# Side-chain swaps in a minibinder against a Nocardioides SRPBCC domain-containing protein

Target sequence: MSRTDQPFSVAYSLSRLLPADPCAVFAAWTTATGLAAWLGPEEYDVPSGRAVMDARAGGTWGLVMVAPDGSESRLGGKVREVDHPRRLVLTTGDPANTAGDTASVVTLQLVSAGDGTSMHFHQAGVNTSSEHAEQARQGWLHFFDRLERHLRST

Starting minibinder, 69 residues: QKEEEKIRKQLEKMLKAMEKSGFEKLAEKIKEKIEKDPSFKNLKRLLHRLWLAFFFHFIDAEAIEKILQ

Computed backbone of the complex, before any changes:
Amino acid sequence: MSRTDQPFSVAYSLSRLLPADPCAVFAAWTTATGLAAWLGPEEYDVPSGRAVMDARAGGTWGLVMVAPDGSESRLGGKVREVDHPRRLVLTTGDPANTAGDTASVVTLQLVSAGDGTSMHFHQAGVNTSSEHAEQARQGWLHFFDRLERHLRST
Amino acid sequence: QKEEEKIRKQLEKMLKAMEKSGFEKLAEKIKEKIEKDPSFKNLKRLLHRLWLAFFFHFIDAEAIEKILQ
């Protein structure tokens, strides 16, 4: 099966009602300690001391995820836009290539919703398969469950 | 028990999606890894590594295979 070279042919959106105000949700995304607390599979350790989140246009973000067997996975990218507490745009990188190549663009928009926040999440990547987007979407749904638990504990 | 059932279902969905998206050979290799070690720990390990691979939009089977080692 061949893939076509079509920019943004694979994109999806998610909306999630979260039990915290927009500033708290924004902090969970835009601080190293916040990101390290929720981003990644449940069994992984994400040391906040090895996390970076420079929440400004042109900044860098990154995490090290440590699996139970001690193996490490690195996630990261660039921060493109920060409009506290409303909007964040960041990129993700190819874990095999950390030279700054963009694998996807994540866009968050946060809107106050009663006592909580309606978080609109959008991710667009360079791959061309809707099946790959569904895999990514399922991963984010799992991570958002962790985000919700993190917000409830703070 | 409940968590194991959820992990198994999610892994099965992912394998089916891989078969539909041009990763049939890799899906077969993962099925072989499951057959060799069907423990819940291994199922969870495989699913979580696949989530990481697809979380960042990897479409290169060789790179995904490395992550699954």

The target was an SRPBCC domain-containing protein from Nocardioides, possibly a single domain of it. The site comprised a helical stretch from Glu131 to Phe143, strands bearing Met65, Leu75, Thr92 and Gln123, and loops around Pro41, Asp69, Asp94 and Ser129.

Nothing was measured experimentally: all structures and effects on binding were predicted by computation. Each trial altered the working design, the best binder up to that point, and was compared with it. The starting binder could not be placed reliably on the target.

## Leucine, alanine and methionine in place of Phe54, Phe55 and Phe56

These three swaps at the end of the binder's third helix came out far ahead in the prediction and gave a new working design. The binder now had a defined position. Leu54 lay against target His132, Gln135 and Ala136. Ala55 met target Trp140 and Phe143, with backbone hydrogen bonds to Gln123 and Trp140. Met56 reached target Leu39, Leu75 and Trp140, and its backbone bonded to Thr92. Three consecutive aromatic rings had probably been too bulky, although this trial could not apportion the credit.

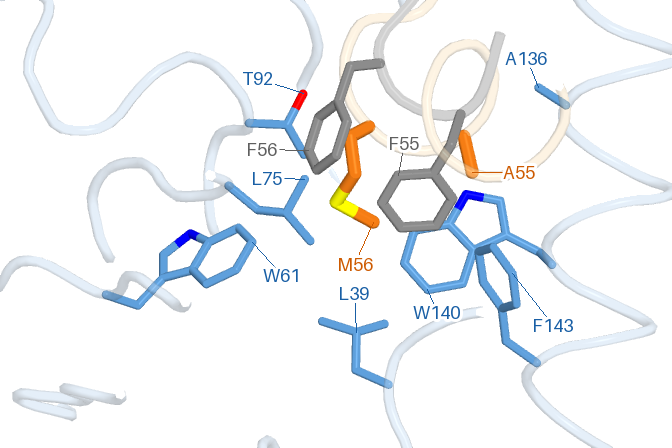
Methionine in place of Phe56 and alanine in place of Phe55 near target Leu39, Leu75, Trp140 and Phe143, with old side chains gray, new ones orange and target residues blue. These views use one predicted model apiece and draw its polar contacts as dashes; the description keeps to bonds found in a majority of the models.

## Tyrosine in place of Ala55

Tyrosine at binder position 55 came out far behind in the prediction. Alanine had sat close against target Trp140 and Phe143, whereas the variant had no reliable placement. A large ring probably could not fit where the binder's backbone approached the target so closely.

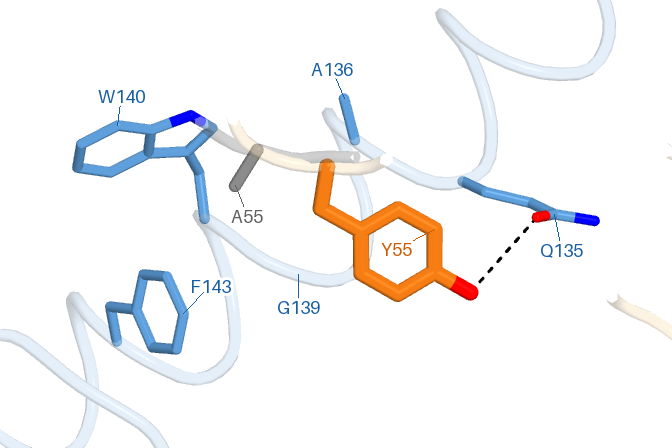
Tyrosine in place of Ala55, with target Ala136, Gly139, Trp140 and Phe143.

## Histidine in place of Lys20

Predicted affinity was essentially unchanged with histidine at position 20, in the binder's first helix. Lysine had only grazed target Glu131, and histidine made no lasting contact, so little appeared to be at stake. Lys20 was retained.

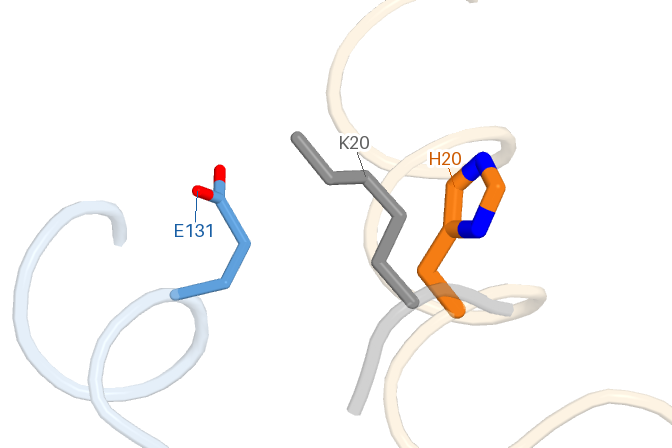
Histidine in place of Lys20, with target Glu131.

## Threonine in place of Met14

With threonine at position 14 of the first helix, the binder came out level in the prediction. Both side chains rested against target Gln135, and threonine added a hydrogen bond to it. That bond may merely have replaced bonds to water. Met14 stayed.

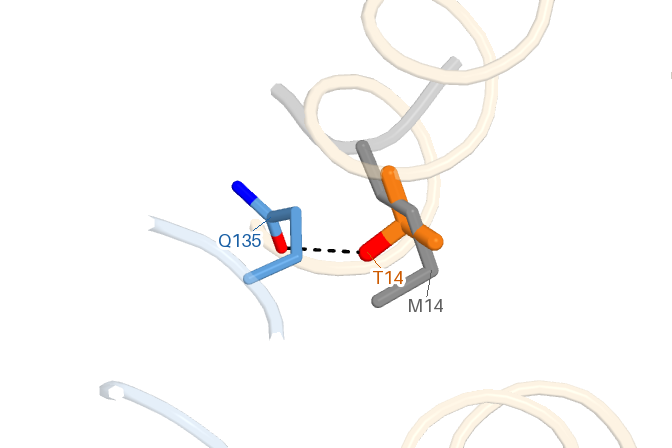
Threonine in place of Met14, with target Gln135.

## Valine in place of Phe58

Valine at position 58, in the loop after the third helix, made no clear difference to predicted affinity and was not adopted. Phenylalanine had contacted target Tyr12, Ser104, Gln123, Ala124, Gly125 and Ala136, while valine lay against Asp94 and Pro95. So complete a change of partners suggested that this loop position had no essential pocket.

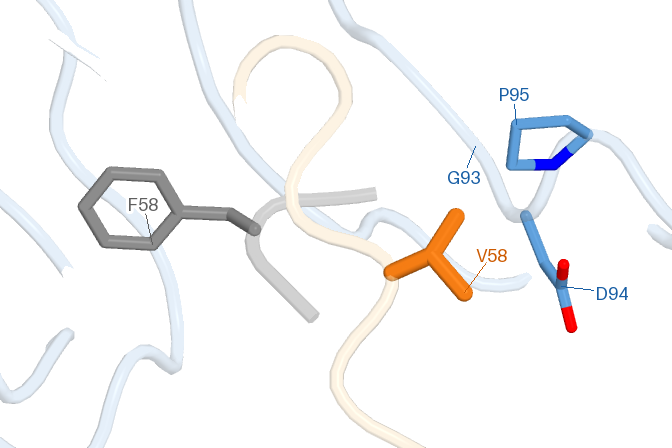
Valine in place of Phe58 near target Gly93, Asp94 and Pro95, with the old binder laid onto the new pose.

## Lysine in place of Ala17

Predicted affinity was lower with lysine at position 17 of the first helix. Alanine had fitted against target Glu131, but lysine only brushed Ser129 and His132 and formed no salt bridge. Binder His48 also lost target Pro41, and binder Arg49 lost its hydrogen bond to target Ser71. The longer side chain may have nudged the binder out of position.

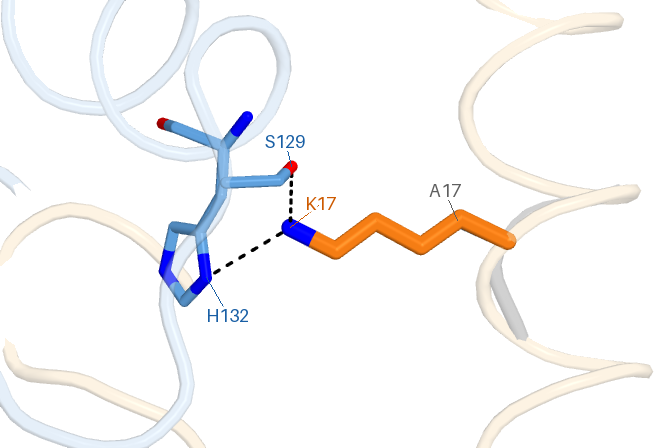
Lysine in place of Ala17 near target Ser129 and His132, with the old binder laid onto the new pose.

## Tyrosine in place of Arg49, phenylalanine in place of Trp51 and glutamine in place of Ile59

Together, these swaps in the third helix and following loop came out behind in the prediction. Arg49 had formed a salt bridge with target Asp69 and a hydrogen bond to Ser71; tyrosine instead leaned on Pro41 and Tyr44. Phe51 kept tryptophan's contacts with target Gln138, Gly139 and His142 and added Phe143, while position 59 remained marginal. The binder shifted, bringing its Arg45 and His48 against target Glu43. Loss of the charge pair was a plausible cause, but was not isolated.

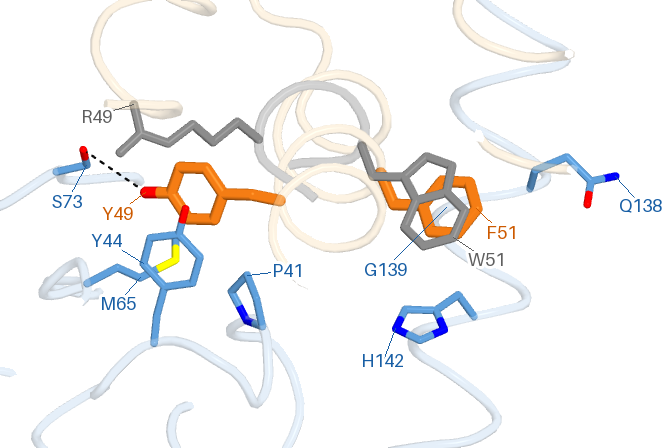
Phenylalanine in place of Trp51 and tyrosine in place of Arg49, with target Pro41, Tyr44, Gln138 and His142.

## Aspartate in place of His48, aspartate in place of Ala55 and leucine in place of Met56

Predicted affinity was far lower after these three swaps in the third helix. His48 had touched target Pro41, and Ala55 and Met56 had flanked target Trp140, but the variant could not be positioned with confidence. Burying a carboxylate against aromatic rings would be costly, which made Asp55 a likely contributor, though either other swap could share the blame.

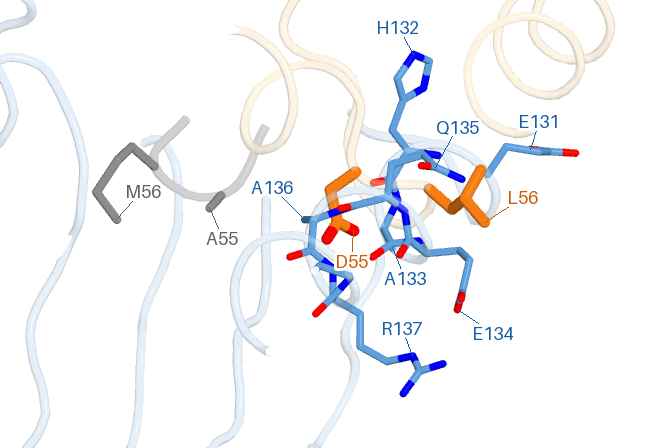
Leucine in place of Met56 and aspartate in place of Ala55 near target Glu131 through Gln138, with the variant laid onto the earlier design's pose.

## Lysine in place of Arg49

Lysine at position 49 of the third helix came out ahead in the prediction and entered the working design. Like arginine, it formed a salt bridge with target Asp69 and a hydrogen bond to Ser71. The difference lay one helical turn away, where binder Arg45 gained its own salt bridge to Asp69. The slimmer lysine may have left room for both positive groups.

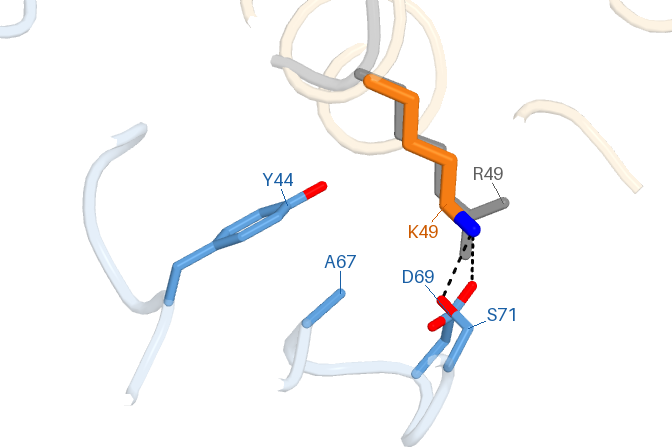
Lysine in place of Arg49, with target Tyr44, Ala67, Asp69 and Ser71.

## Alanine in place of Leu52

With alanine at position 52 of the third helix, predicted affinity was far lower. Leucine had filled a hydrophobic pocket formed by target Pro41, Tyr44, Met65, Leu75 and Phe143, of which alanine reached only Pro41. Neighboring contacts rearranged, and binder Trp51 lost target Gln138. A methyl group probably left too much of the pocket empty.

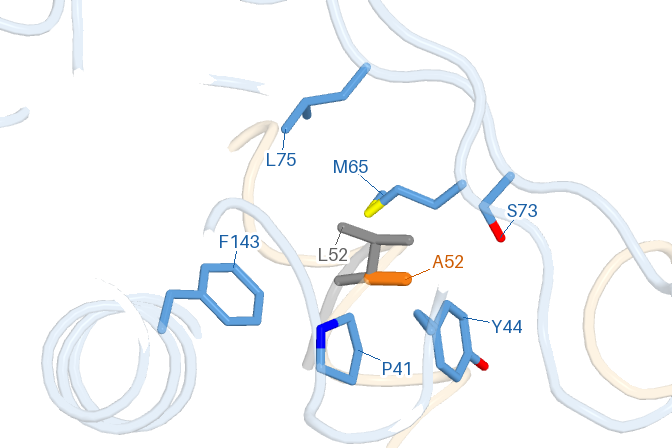
Alanine in place of Leu52, with target Pro41, Tyr44, Met65, Leu75 and Phe143.

## Leucine in place of Phe58

The prediction scarcely distinguished leucine from phenylalanine at loop position 58, and Phe58 remained. In the updated working design, the ring lay on target Gly93, Asp94 and Pro95; leucine only skimmed the first two. As with valine, the ring appeared dispensable.

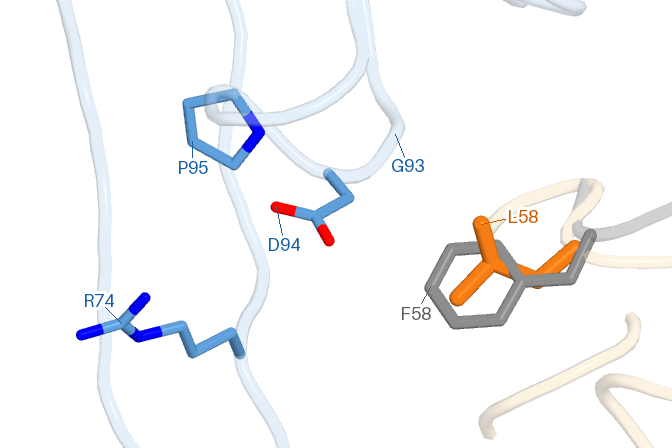
Leucine in place of Phe58, with target Gly93, Asp94 and Pro95.

## Methionine in place of Leu54

Predicted affinity was higher with methionine at position 54 of the third helix, and the swap was carried forward. Leucine at this stage touched target His132 and Gln135, and methionine reached Ala136 as well. The backbone of binder Met56 gained a hydrogen bond to that of target Gly93. Binder Asp60 gained a backbone hydrogen bond to target Asp94, despite their like charges. The flexible, unbranched side chain may have let this segment settle more closely.

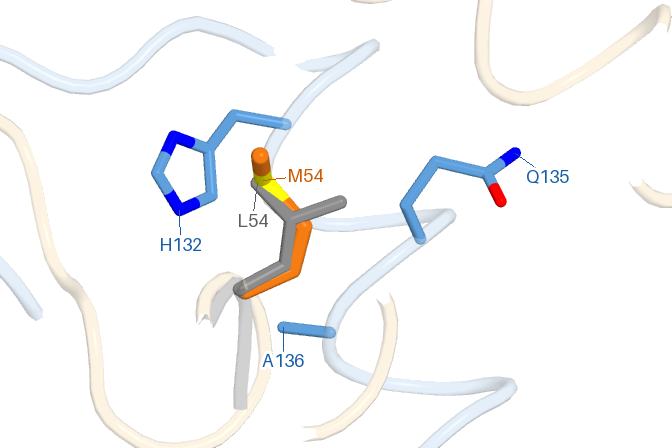
Methionine in place of Leu54, with target His132, Gln135 and Ala136.

## Aspartate in place of Ser21, isoleucine in place of Leu52 and glycine in place of His57

This combination came out behind in the prediction. In the first helix, Asp21 kept serine's hydrogen bond to target Ser129 and added one to His132, but placed a negative charge near Glu131. Ile52 missed target Met65 and Phe143. In the loop, His57 had lain against target Ala103, Ser104, Gly125 and Thr128 and bonded to the Val126 backbone, whereas glycine made only glancing contacts. The salt bridges to target Asp69 also disappeared. Any of the swaps could have contributed.

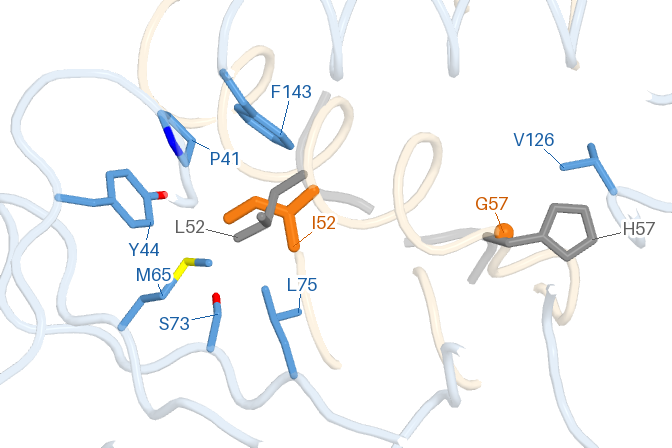
Isoleucine in place of Leu52 and glycine in place of His57, with target Tyr44, Met65, Leu75, Val126 and Phe143.

## Methionine in place of Lys13, serine in place of Ala55 and glutamate in place of Phe58

These swaps left predicted affinity about the same and were not kept. Met13, in the first helix, gave up a faint contact with target Gln135. Ser55 preserved alanine's contacts and added hydrogen bonds to the backbone of target Ala136 and Trp140. Glu58 left the target's Gly93 to Pro95 loop and made a backbone hydrogen bond to His132, while binder Ile59 and Asp60 lost their bonds to target Asp94. Serine seemed small enough for position 55, although gains and losses may have cancelled.

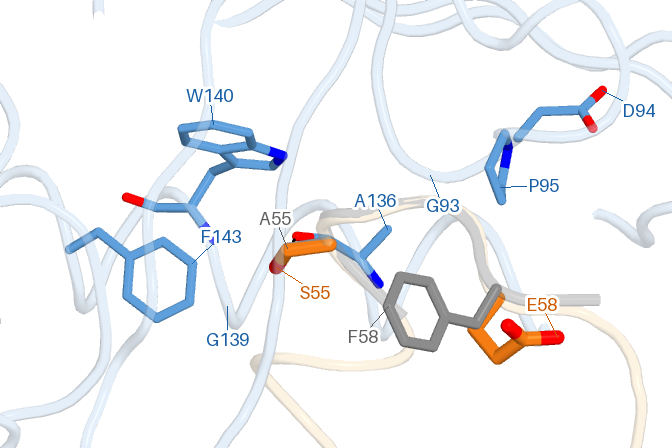
Serine in place of Ala55 and glutamate in place of Phe58, with target Asp94, Pro95, Ala136 and Trp140.

## Phenylalanine in place of Met14, serine in place of Lys20 and glutamine in place of Leu52

The binder bearing these swaps came out far behind in the prediction. Phe14 still met target Gln135, and Ser20 weakened the contact with target Glu131. Gln52 lost target Tyr44 and put a polar amide among Pro41, Met65, Leu75 and Phe143. Binder Arg45 also lost its salt bridge to target Asp69. Since positions 14 and 20 had tolerated other swaps, burial of the amide was the likeliest explanation, though it was not tested alone.

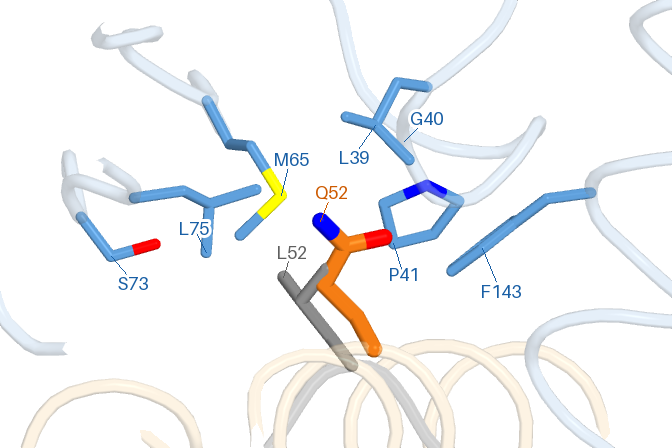
Glutamine in place of Leu52, with target Pro41, Met65, Leu75 and Phe143.

## Lysine in place of Glu35

Lysine at position 35 of the binder's second helix came out even in the prediction, and Glu35 stayed. Neither residue made persistent contact with the target, which probably explained why reversing the charge mattered so little.

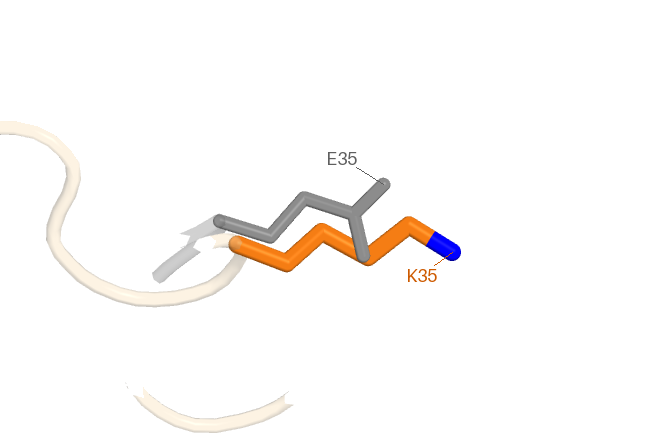
Lysine in place of Glu35, with no target residue close enough to be drawn.

## Phenylalanine in place of Met56

Restoring phenylalanine at binder position 56 gave a lower predicted affinity. The ring kept methionine's contacts with target Leu39, Leu75, Thr92 and Trp140 and added Trp61, but the backbone bond to Gly93 was lost. Binder Leu52 also lost target Phe143, and binder His57 lost its bond to target Val126. The rigid ring apparently entered the pocket at its neighbors' expense.

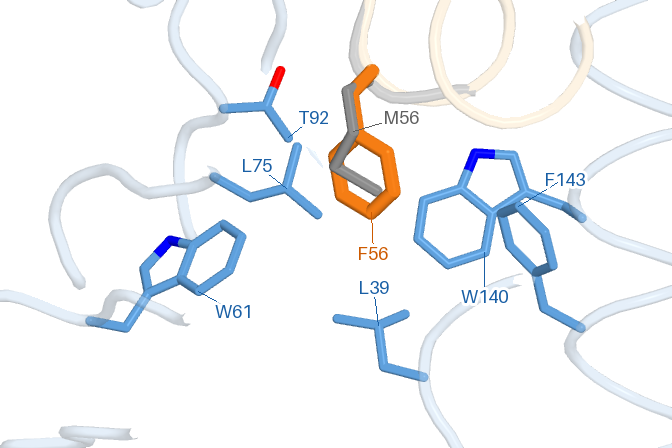
Phenylalanine in place of Met56, with target Leu39, Trp61, Leu75, Thr92 and Trp140.

## Proline in place of Lys13

Proline at position 13 of the first helix came out behind in the prediction. It touched target Gln135 more fully than lysine had, but binder Trp51, Met54 and His57 lost contacts with target Gln138, Ala136 and Val126, respectively. Proline cannot donate a backbone hydrogen bond, so it may have distorted the helix and disturbed the wider interface.

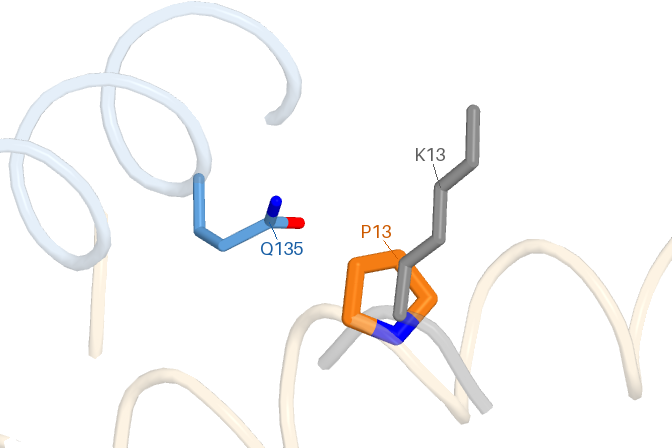
Proline in place of Lys13, with target Gln135.

## The resulting design

Best design overall: QKEEEKIRKQLEKMLKAMEKSGFEKLAEKIKEKIEKDPSFKNLKRLLHKLWLAMAMHFIDAEAIEKILQ

It carried lysine in place of Arg49, methionine in place of Phe54, alanine in place of Phe55 and methionine in place of Phe56. It came out far ahead of the start in the prediction, with a confidently modelled interface.

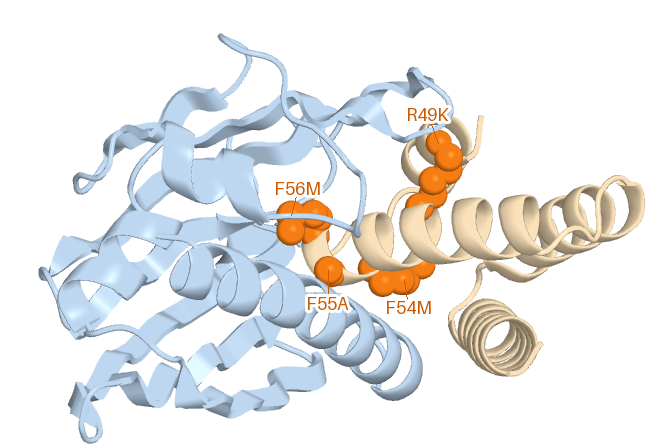
The whole final complex, with the target pale blue, the binder pale orange and side chains that differ from the start as orange spheres.

## What the predictions favored at this site

The binder's third helix carried the interface. The predictions favored leucine at position 52 for the target's hydrophobic pocket around Tyr44, Met65 and Leu75, and a small residue at 55 against target Trp140 and Phe143. Methionine was preferred to leucine at 54, along the target helix, and to phenylalanine at 56, beside target Leu39 and Leu75. Lysine at 49, supported by binder Arg45, suited target Asp69. Binder Trp51 and His57 extended the interface but were never varied alone.

The predictions disfavored a large ring at binder position 55, alanine at 52, lysine at 17 and proline at 13. Combined swaps also cautioned, less firmly, against a polar residue at 52 or a negative charge at 55. Positions 14, 20, 35 and 58 tolerated the single swaps tried, and added contacts did not reliably raise predicted affinity.